The target was frataxin from Hexamita inflata.

Target sequence: MNSHVCKCEPFTAIADKCLEEVTKYIDKKLPDAETKESHGVFAFKTDAGEFVLNRQVPEKQMWLSSPVSGPSHFDYVQNRFYEKNKKIGLSELLEKEIDQILKQ

Starting nanobody, numbered sequentially along the chain: DVQLVESGGGLVQPGGSLRLSCAASESISNIILLAWYRQGPGEQRELVAVITDEGKTDYADSVKGRFTISRDNAKNMVYLLMSNLRPEDTAVYYCNRESRDPWGQGTQVTVSS

Co-folded model of the target and the binder:
């Protein structure tokens, strides 16, 4: 077989695990929040509005629509999703914004 | 399964405008995310724009400010209004609901003088 085999996991597997982890975090942190799920998409509602997290396979990115900070595009680098322009990881951004919403 | 069929492509001069349509076979009201993608000659398919069920939009940097995605849930339609078109926008454009198989036939947009 003459194919070049990459030892990294397929992006879809990494992204779907990320969606699962975010879902579990939101279920724990906001147990009463209305949530919606579809293949490759997770949405949840807060007092600030709707968050939508989705995988974008062609871009190898996670995309977030946040009612707090607007749109963000996260690359997978060093085993985490990172937004280079905002200099923040996906988990860090969500924790910060959810904590901010909960203070209100 | 919802089927999505693209149309409205064509030949257009640089600086021109075109509106692409995507007709859904079923209601799109509960589809959380709909998107347009494109694939240029010899290139990988790339994301162009997304729209959520509540109407929030996001765009690839290459088209921001020139393209507008919209949805009409009553007509089960998704649109891409393309303005100030450039030769690098030449591609087959696809509508899809989570970047998943199967993909439609797409609609060809060619920007050439």
């Amino acid at each position: 077989m003459n194919s070049h085999v990459c030892k990294c996991e397929p992006f879809t597997a990494i992204a779907d695990k990320c969606l699962e982890e975010v879902t579990k975090y939101i279920d724990k942190k906001l147990p009463d929040a209305e949530t919606k799920e579809s293949h490759g998409v997770f949405a949840f509602k807060t007092d600030a509005g709707e968050f939508v997290l989705n995988r974008q396979v062609p871009e190898k990115q996670m995309w977030l629509s946040s009612p707090v900070s607007g749109p963000s595009h996260f690359d997978y680098v060093q085993n985490r999703f990172y937004e280079k322009n905002k200099k923040i990881g996906l988990s860090e951004l969500l924790e910060k914004e959810i904590d901010q919403i909960l203070k209100q | 399964d919802v089927q999505l069929v693209e149309s409205g492509g064509g030949l257009v001069q640089p600086g021109g405008s075109l509106r692409l349509s995507c007709a859904a076979s079923e209601s799109i009201s509960n589809i959380i995310l709909l998107a347009w993608y494109r694939q240029g000659p010899g290139e990988q398919r790339e994301l162009v724009a997304v729209i959520t069920d509540e109407g929030k939009t996001d765009y690839a940097d290459s088209v921001k400010g020139r393209f507008t995605i919209s949805r009409d849930n009553a007509k089960n339609m998704v649109y891409l209004l393309m303005s100030n078109l450039r030769p690098e926008d030449t591609a087959v454009y696809y509508c899809n609901r989570e970047s998943r198989d199967p993909w439609g036939q797409g609609t060809q947009v060619t920007v050439s003088s």

All structures and binding effects described here were computed, and none was measured.

The swap Lys56→Met, in the binder's CDR2, left predicted affinity about level. The lysine had only grazed the target's Ser65, whereas methionine lay against both Ser65 and Ser66, where a strand runs into a loop. The added contact brought no evident gain, and the starting sequence remained the working design.

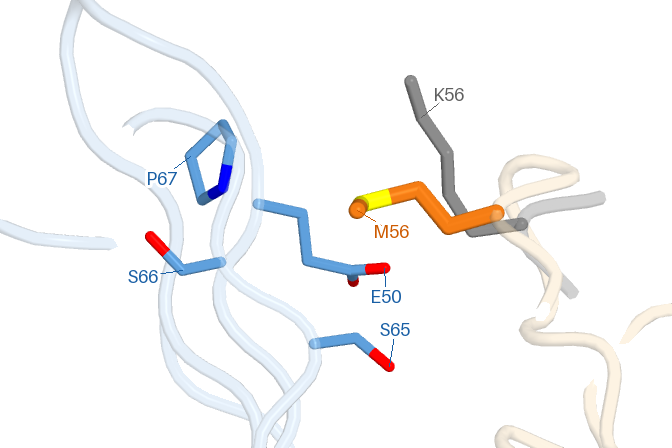
Lys56→Met near the target's Ser65, Ser66 and Pro67, with the old side chain in gray, the new one in orange and target residues in blue. These views use one predicted model apiece and draw its polar contacts as dashes; the text follows the consensus of the predictions, so the two can differ.

With Ser99→Phe in CDR3, the modelled interaction got stronger. Serine had scarcely reached the target's Val57 and Pro58, in a helical segment, but the phenyl ring rested on both. Valine and proline offer nonpolar surface, and covering it with a large hydrophobic side chain probably accounted for the gain. Phe99 was carried forward.

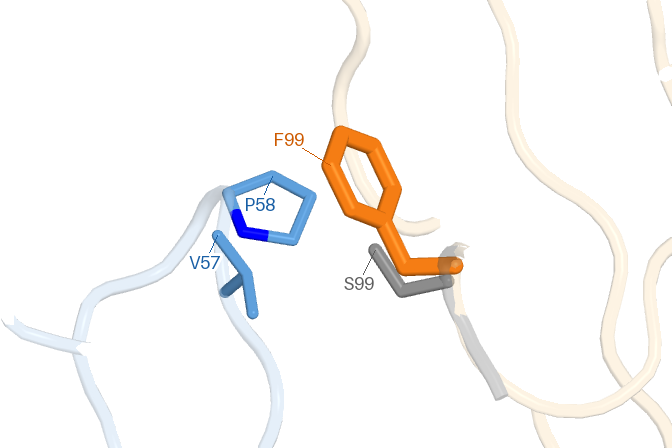
Ser99→Phe beside the target's Val57 and Pro58.

The variant Leu33→Ala/Asp53→Ser came out far behind in the prediction. In the working design, Leu33 of CDR1 sat against the target's Val41 and Asn54, while Asp53 of CDR2 formed a salt bridge with the target's Lys36. The variant could not be placed reliably on the target. Less nonpolar bulk and a missing charge were both plausible causes, but their effects could not be separated, and neither swap was kept.

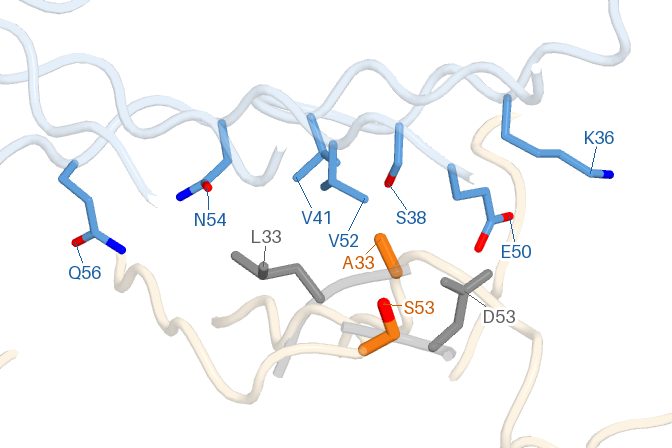
Leu33→Ala/Asp53→Ser with the target's Lys36, Val41, Glu50 and Asn54.

Predicted affinity fell sharply with Arg100→Leu in CDR3. The arginine had lain against His39 in a target loop, and with leucine no dependable binding arrangement emerged. A flat guanidinium group on a long, flexible stem can stack against a histidine ring, something a shorter, branched side chain may have been unable to imitate. Arg100 stayed.

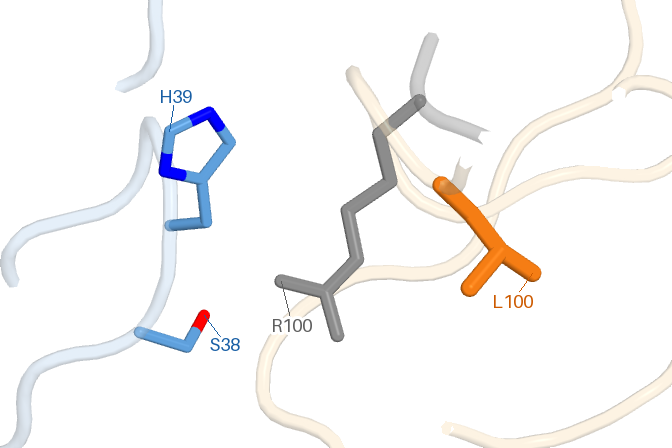
Arg100→Leu near the target's Ser38 and His39.

Asp58→Asn, in CDR2, was predicted to be very harmful. The aspartate had nestled against the target's Trp63, Pro71 and His73 and formed a hydrogen bond with the histidine. With asparagine, the binder's position became uncertain. The two side chains are nearly the same size, so the result suggested that the carboxylate itself mattered, through its charge or its strength as a hydrogen-bond acceptor. The swap was discarded.

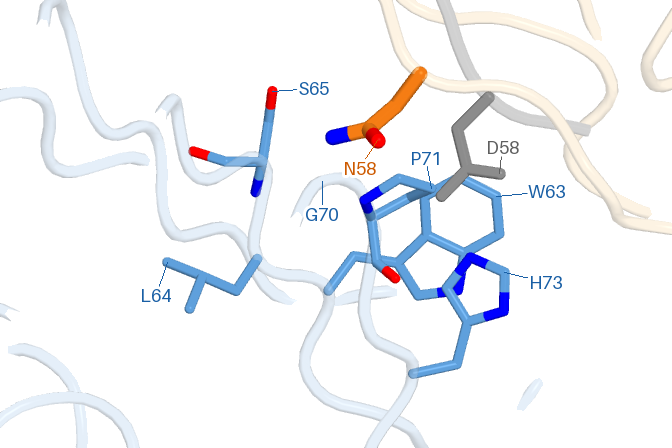
Asp58→Asn with the target's Trp63, Pro71 and His73.

Lys56→Gly in CDR2 was predicted to be harmless, though no improvement. Glycine, like lysine, made only glancing contact with the target's Ser65. Since the whole side chain could be removed without evident cost, the lysine seemed to contribute little. The working design was unchanged.

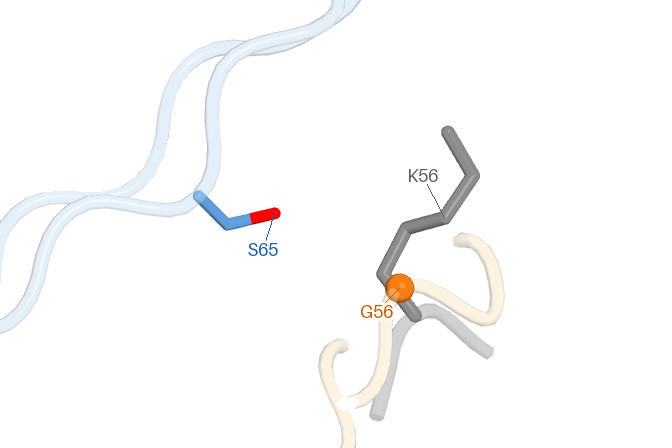
Lys56→Gly next to the target's Ser65.

The modelled interface deteriorated badly with Glu54→Tyr in CDR2. The glutamate had formed a salt bridge with the target's Lys45 while lying against the like-charged Glu50. Tyrosine removed that possible repulsion but also the ion pair, and the variant had no convincing placement. Pairing with Lys45 apparently outweighed the acidic neighbour, although the ring's bulk may also have interfered. Glu54 was retained.

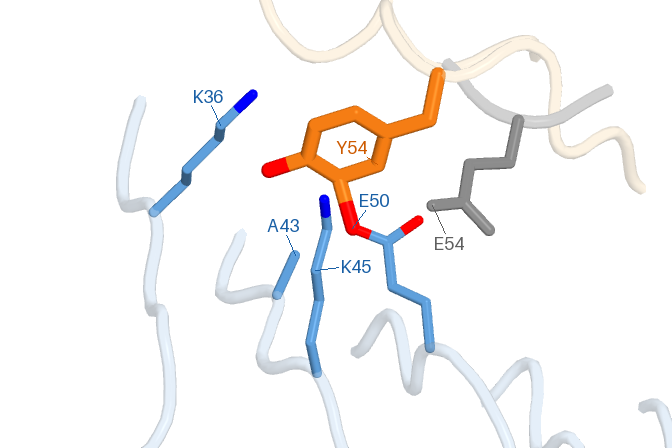
Glu54→Tyr near the target's Lys45 and Glu50.

Ile32→Phe, in CDR1, made the modelled interaction much weaker. Isoleucine had fitted against the target's Lys36, Glu37 and Val41, all on strands, and with phenylalanine the complex could not be modelled with assurance. Both residues are hydrophobic, so shape was the likelier problem: a broad, rigid ring may not have fitted where a compact, branched side chain did. The isoleucine remained.

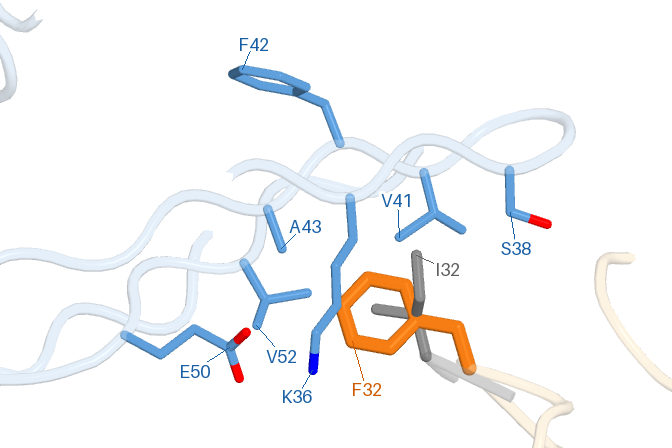
Ile32→Phe with the target's Lys36, Ser38, Val41 and Val52.

Arg100→Tyr in CDR3 also finished far behind in the prediction. Where arginine had rested on the target's His39, tyrosine found no consistent partner. The binder shifted on the target, and its Leu33 lost contact with the target's Val41. Together with the leucine result, this suggested that arginine's reach or charge helped to position the binder in a way that neither an aliphatic nor an aromatic replacement could. The variant was set aside.

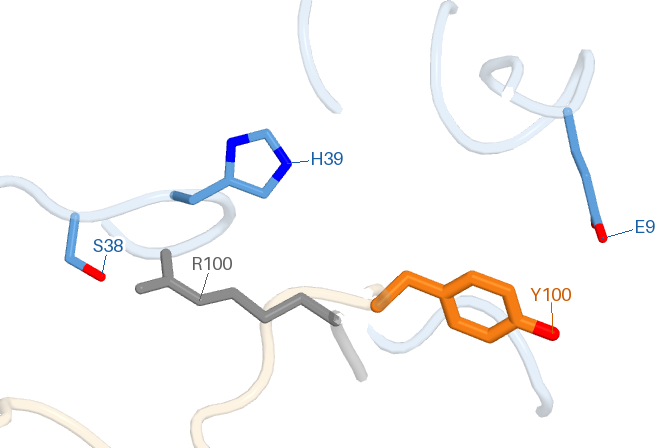
Arg100→Tyr near the target's Ser38 and His39.

With Glu98→Arg in CDR3, predicted affinity dropped steeply. In the working design, the glutamate touched the target's Gly40, Val41 and Arg55 and formed a salt bridge with that arginine. The variant did not settle into a credible complex. The swap would have put a longer, positive side chain beside Arg55, so repulsion and crowding were both reasonable explanations. It was not adopted.

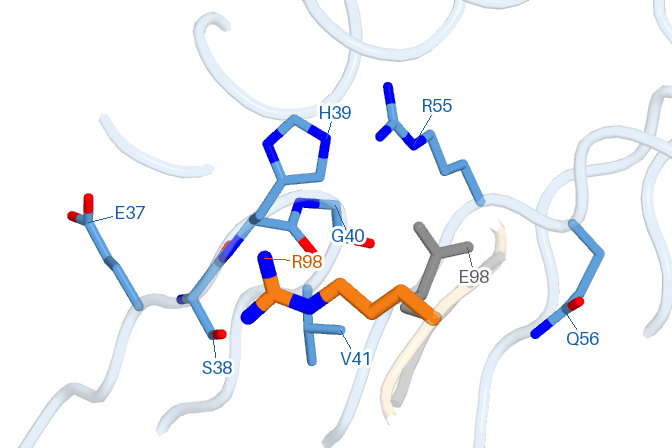
Glu98→Arg, overlaid on the earlier complex, with the target's Gly40, Val41 and Arg55.

Leu33→Phe in CDR1 was predicted to do serious harm. Leucine's fit against the target's Val41 and Asn54 gave way to an ill-defined binding mode. Because this swap came alone, it showed that position 33 was sensitive in its own right. As at the binder's neighbouring position 32, an aromatic ring was probably the wrong shape for the space. Leu33 was kept.

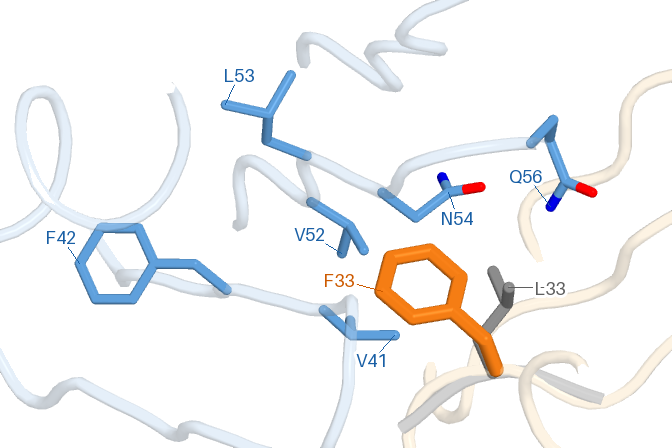
Leu33→Phe, overlaid on the earlier complex, with the target's Val41, Val52 and Asn54.

The modelled interaction became far weaker with Asp53→Leu in CDR2. Aspartate had paired with the target's Lys36 despite the nearby negative charge of Glu50, and the leucine variant could not be positioned with confidence. A nonpolar group between two charged target residues can pair with neither, which suggested that the salt bridge was worth more than relief from repulsion. The working design stood.

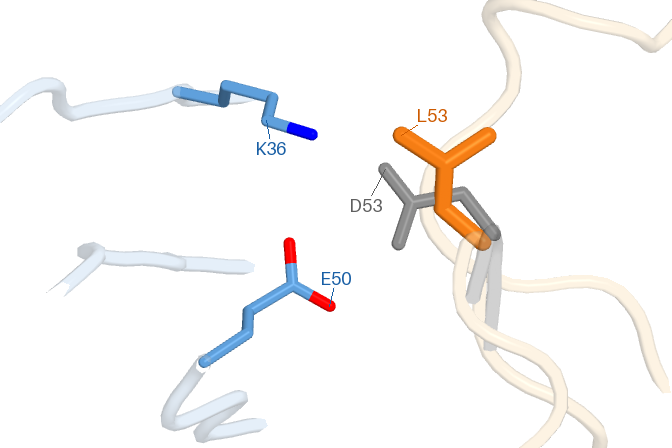
Asp53→Leu, overlaid on the earlier complex, with the target's Lys36 and Glu50.

Asp58→Glu/Glu98→Leu, spanning CDR2 and CDR3, caused a large deterioration of the modelled interface. The binder's Asp58 had hydrogen-bonded to the target's His73 and its Glu98 had paired with the target's Arg55, but the variant yielded no trustworthy arrangement. The longer acid may have overshot the histidine, and leucine's side chain could make no polar bonds. Either swap or both could have been responsible, and both were dropped.

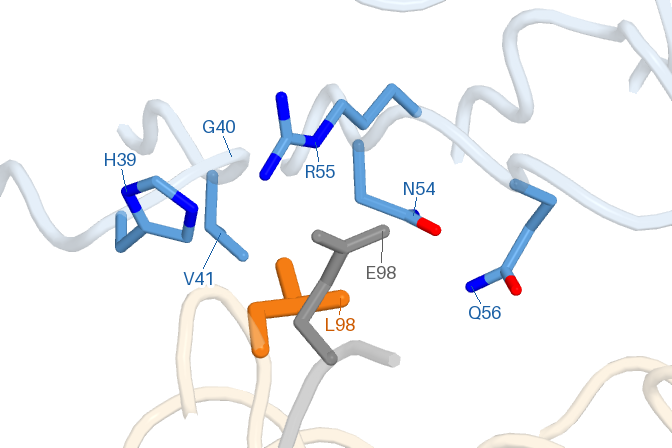
Glu98→Leu, overlaid on the earlier complex, with the target's His39, Gly40, Val41 and Arg55.

Lys56→Met in CDR2, now made alongside Phe99, came out ahead in the prediction. As before, a light touch on the target's Ser65 became fuller contact with Ser65 and Ser66. Methionine's flexible, uncharged chain may have lain more comfortably along this surface, but the contacts did not explain why the same swap had earlier been neutral. Met56 joined the working design.

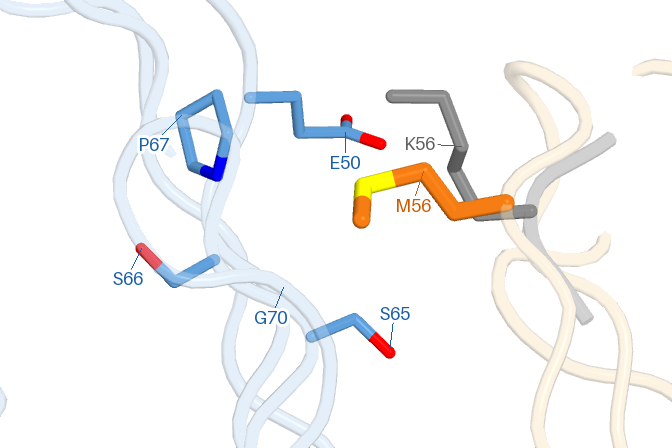
Lys56→Met with the target's Ser65, Ser66 and Pro67.

Predicted affinity rose with Asp53→Glu/Glu98→Gln. In CDR2, Glu53 preserved the salt bridge to the target's Lys36, and its longer side chain also lay against Lys36 and Glu50, whose like charge remained close. The binder's Glu54 gained a hydrogen bond to the backbone of Glu50. In CDR3, Gln98 gave up the glutamate's salt bridge with the target's Arg55 and its contact with Val41. It instead rested on His39 and hydrogen-bonded to the backbone of His39, Gly40 and Arg55.

An amide can donate hydrogen bonds as well as accept them, which may have suited these backbone groups better than a carboxylate. The Arg55 salt bridge was evidently dispensable in this combination, so its loss alone probably did not explain the earlier setbacks at position 98. Neither swap was tested singly, and they were carried forward together.

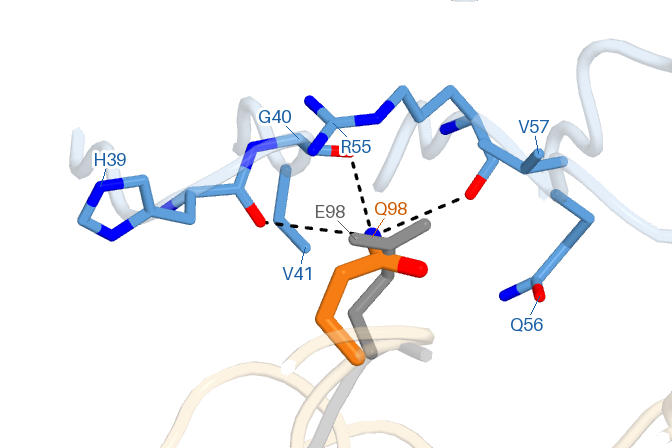
Glu98→Gln with the target's His39, Gly40 and Arg55.

Leu33→Tyr/Thr57→Arg was predicted to be strongly harmful. Leu33 of CDR1 had been seated on the target's Val41 and Asn54, whereas Thr57 of CDR2 had merely brushed the target's Pro71. The variant's placement was unreliable. The earlier phenylalanine result made the ring at position 33 a likely culprit, though the arginine could not be cleared. Neither was retained.

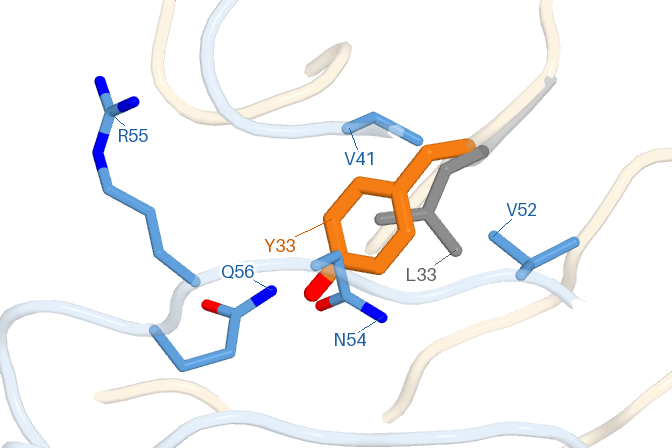
Leu33→Tyr, overlaid on the earlier complex, with the target's Val41, Val52 and Asn54.

With Asp58→Lys in CDR2, predicted affinity fell a long way. The aspartate's snug contact with the target's Trp63, Pro71 and His73, including its hydrogen bond, was replaced by no well-defined interface. Lysine is longer, oppositely charged and unable to accept a hydrogen bond when protonated. Like the asparagine and glutamate variants, this one was consistent with a site that needs a short acid, and Asp58 stayed.

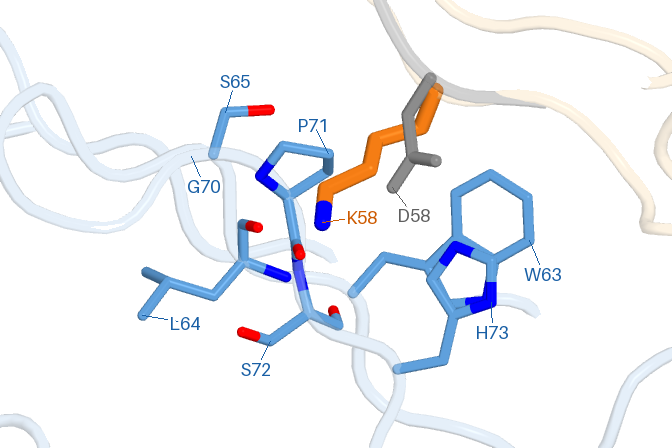
Asp58→Lys, overlaid on the earlier complex, with the target's Trp63, Pro71 and His73.

The modelled interface deteriorated severely with Ile32→Arg/Tyr59→Gly. Ile32 of CDR1 had been tucked against the target's Lys36, Glu37, Val41 and Val52, while Tyr59 of CDR2 only skimmed Trp63 and His73. No secure binding mode was found. Arginine would have brought bulk and positive charge close to the valines and Lys36, and glycine may have loosened the binder's own structure. The two effects could not be told apart, and the variant was rejected.

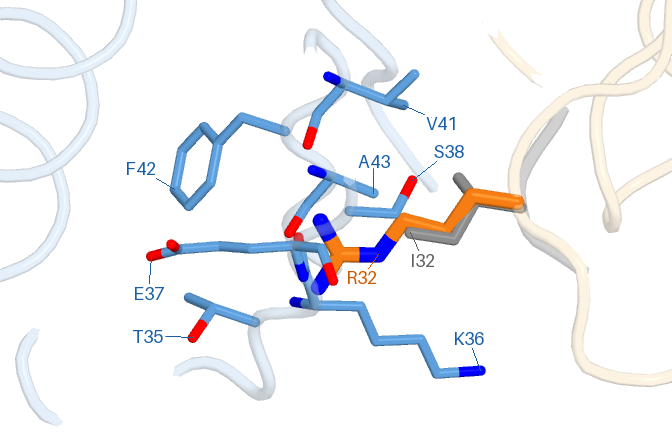
Ile32→Arg, overlaid on the earlier complex, with the target's Lys36, Glu37 and Val41.

The best design overall carried Asp53→Glu/Lys56→Met/Glu98→Gln/Ser99→Phe. It came out far ahead of the starting nanobody in the prediction, and its interface was modelled with confidence.

Final sequence: DVQLVESGGGLVQPGGSLRLSCAASESISNIILLAWYRQGPGEQRELVAVITEEGMTDYADSVKGRFTISRDNAKNMVYLLMSNLRPEDTAVYYCNRQFRDPWGQGTQVTVSS

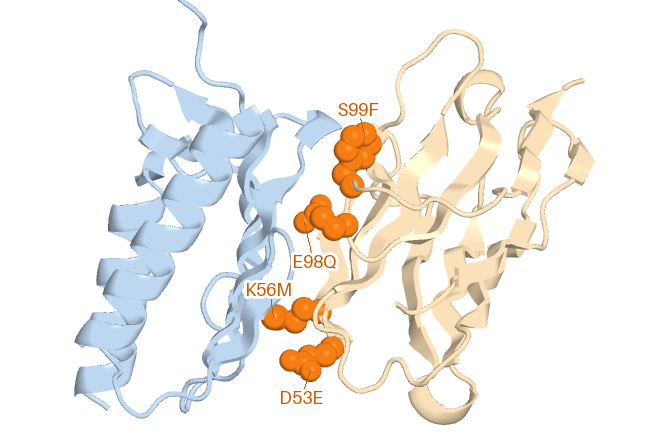
The whole final complex, with the target in pale blue, the binder in pale orange and the side chains that differ from the start as orange spheres.

Against this frataxin, the predictions favored medium-sized aliphatic side chains at binder positions 32 and 33, isoleucine and leucine, on the strands around the target's Val41. They favored a large nonpolar residue, phenylalanine, at 99 over the target's Val57 and Pro58. Position 56 was tolerant, and methionine along the target's Ser65 to Pro67 was predicted to help only once Phe99 was present. The binder's Tyr37, Leu47, Val50 and Thr52 also met the target, at Val52, Gln56, Pro58, Glu59 and Trp63, but were never varied.

Among polar positions, the predictions favored acids at binder positions 53 and 54 to pair with the target's Lys36 and Lys45, even with Glu50 nearby. They also favored aspartate at 58 for the target's His73 and arginine at 100 against His39. Glutamine at 98, bonding to the target backbone, was preferred in combination with Glu53. The changes to avoid, by these predictions, were aromatic rings at 32 or 33, loss of the acid at 53, 54 or 58, a positive charge at 58 or 98, and leucine or tyrosine in place of Arg100.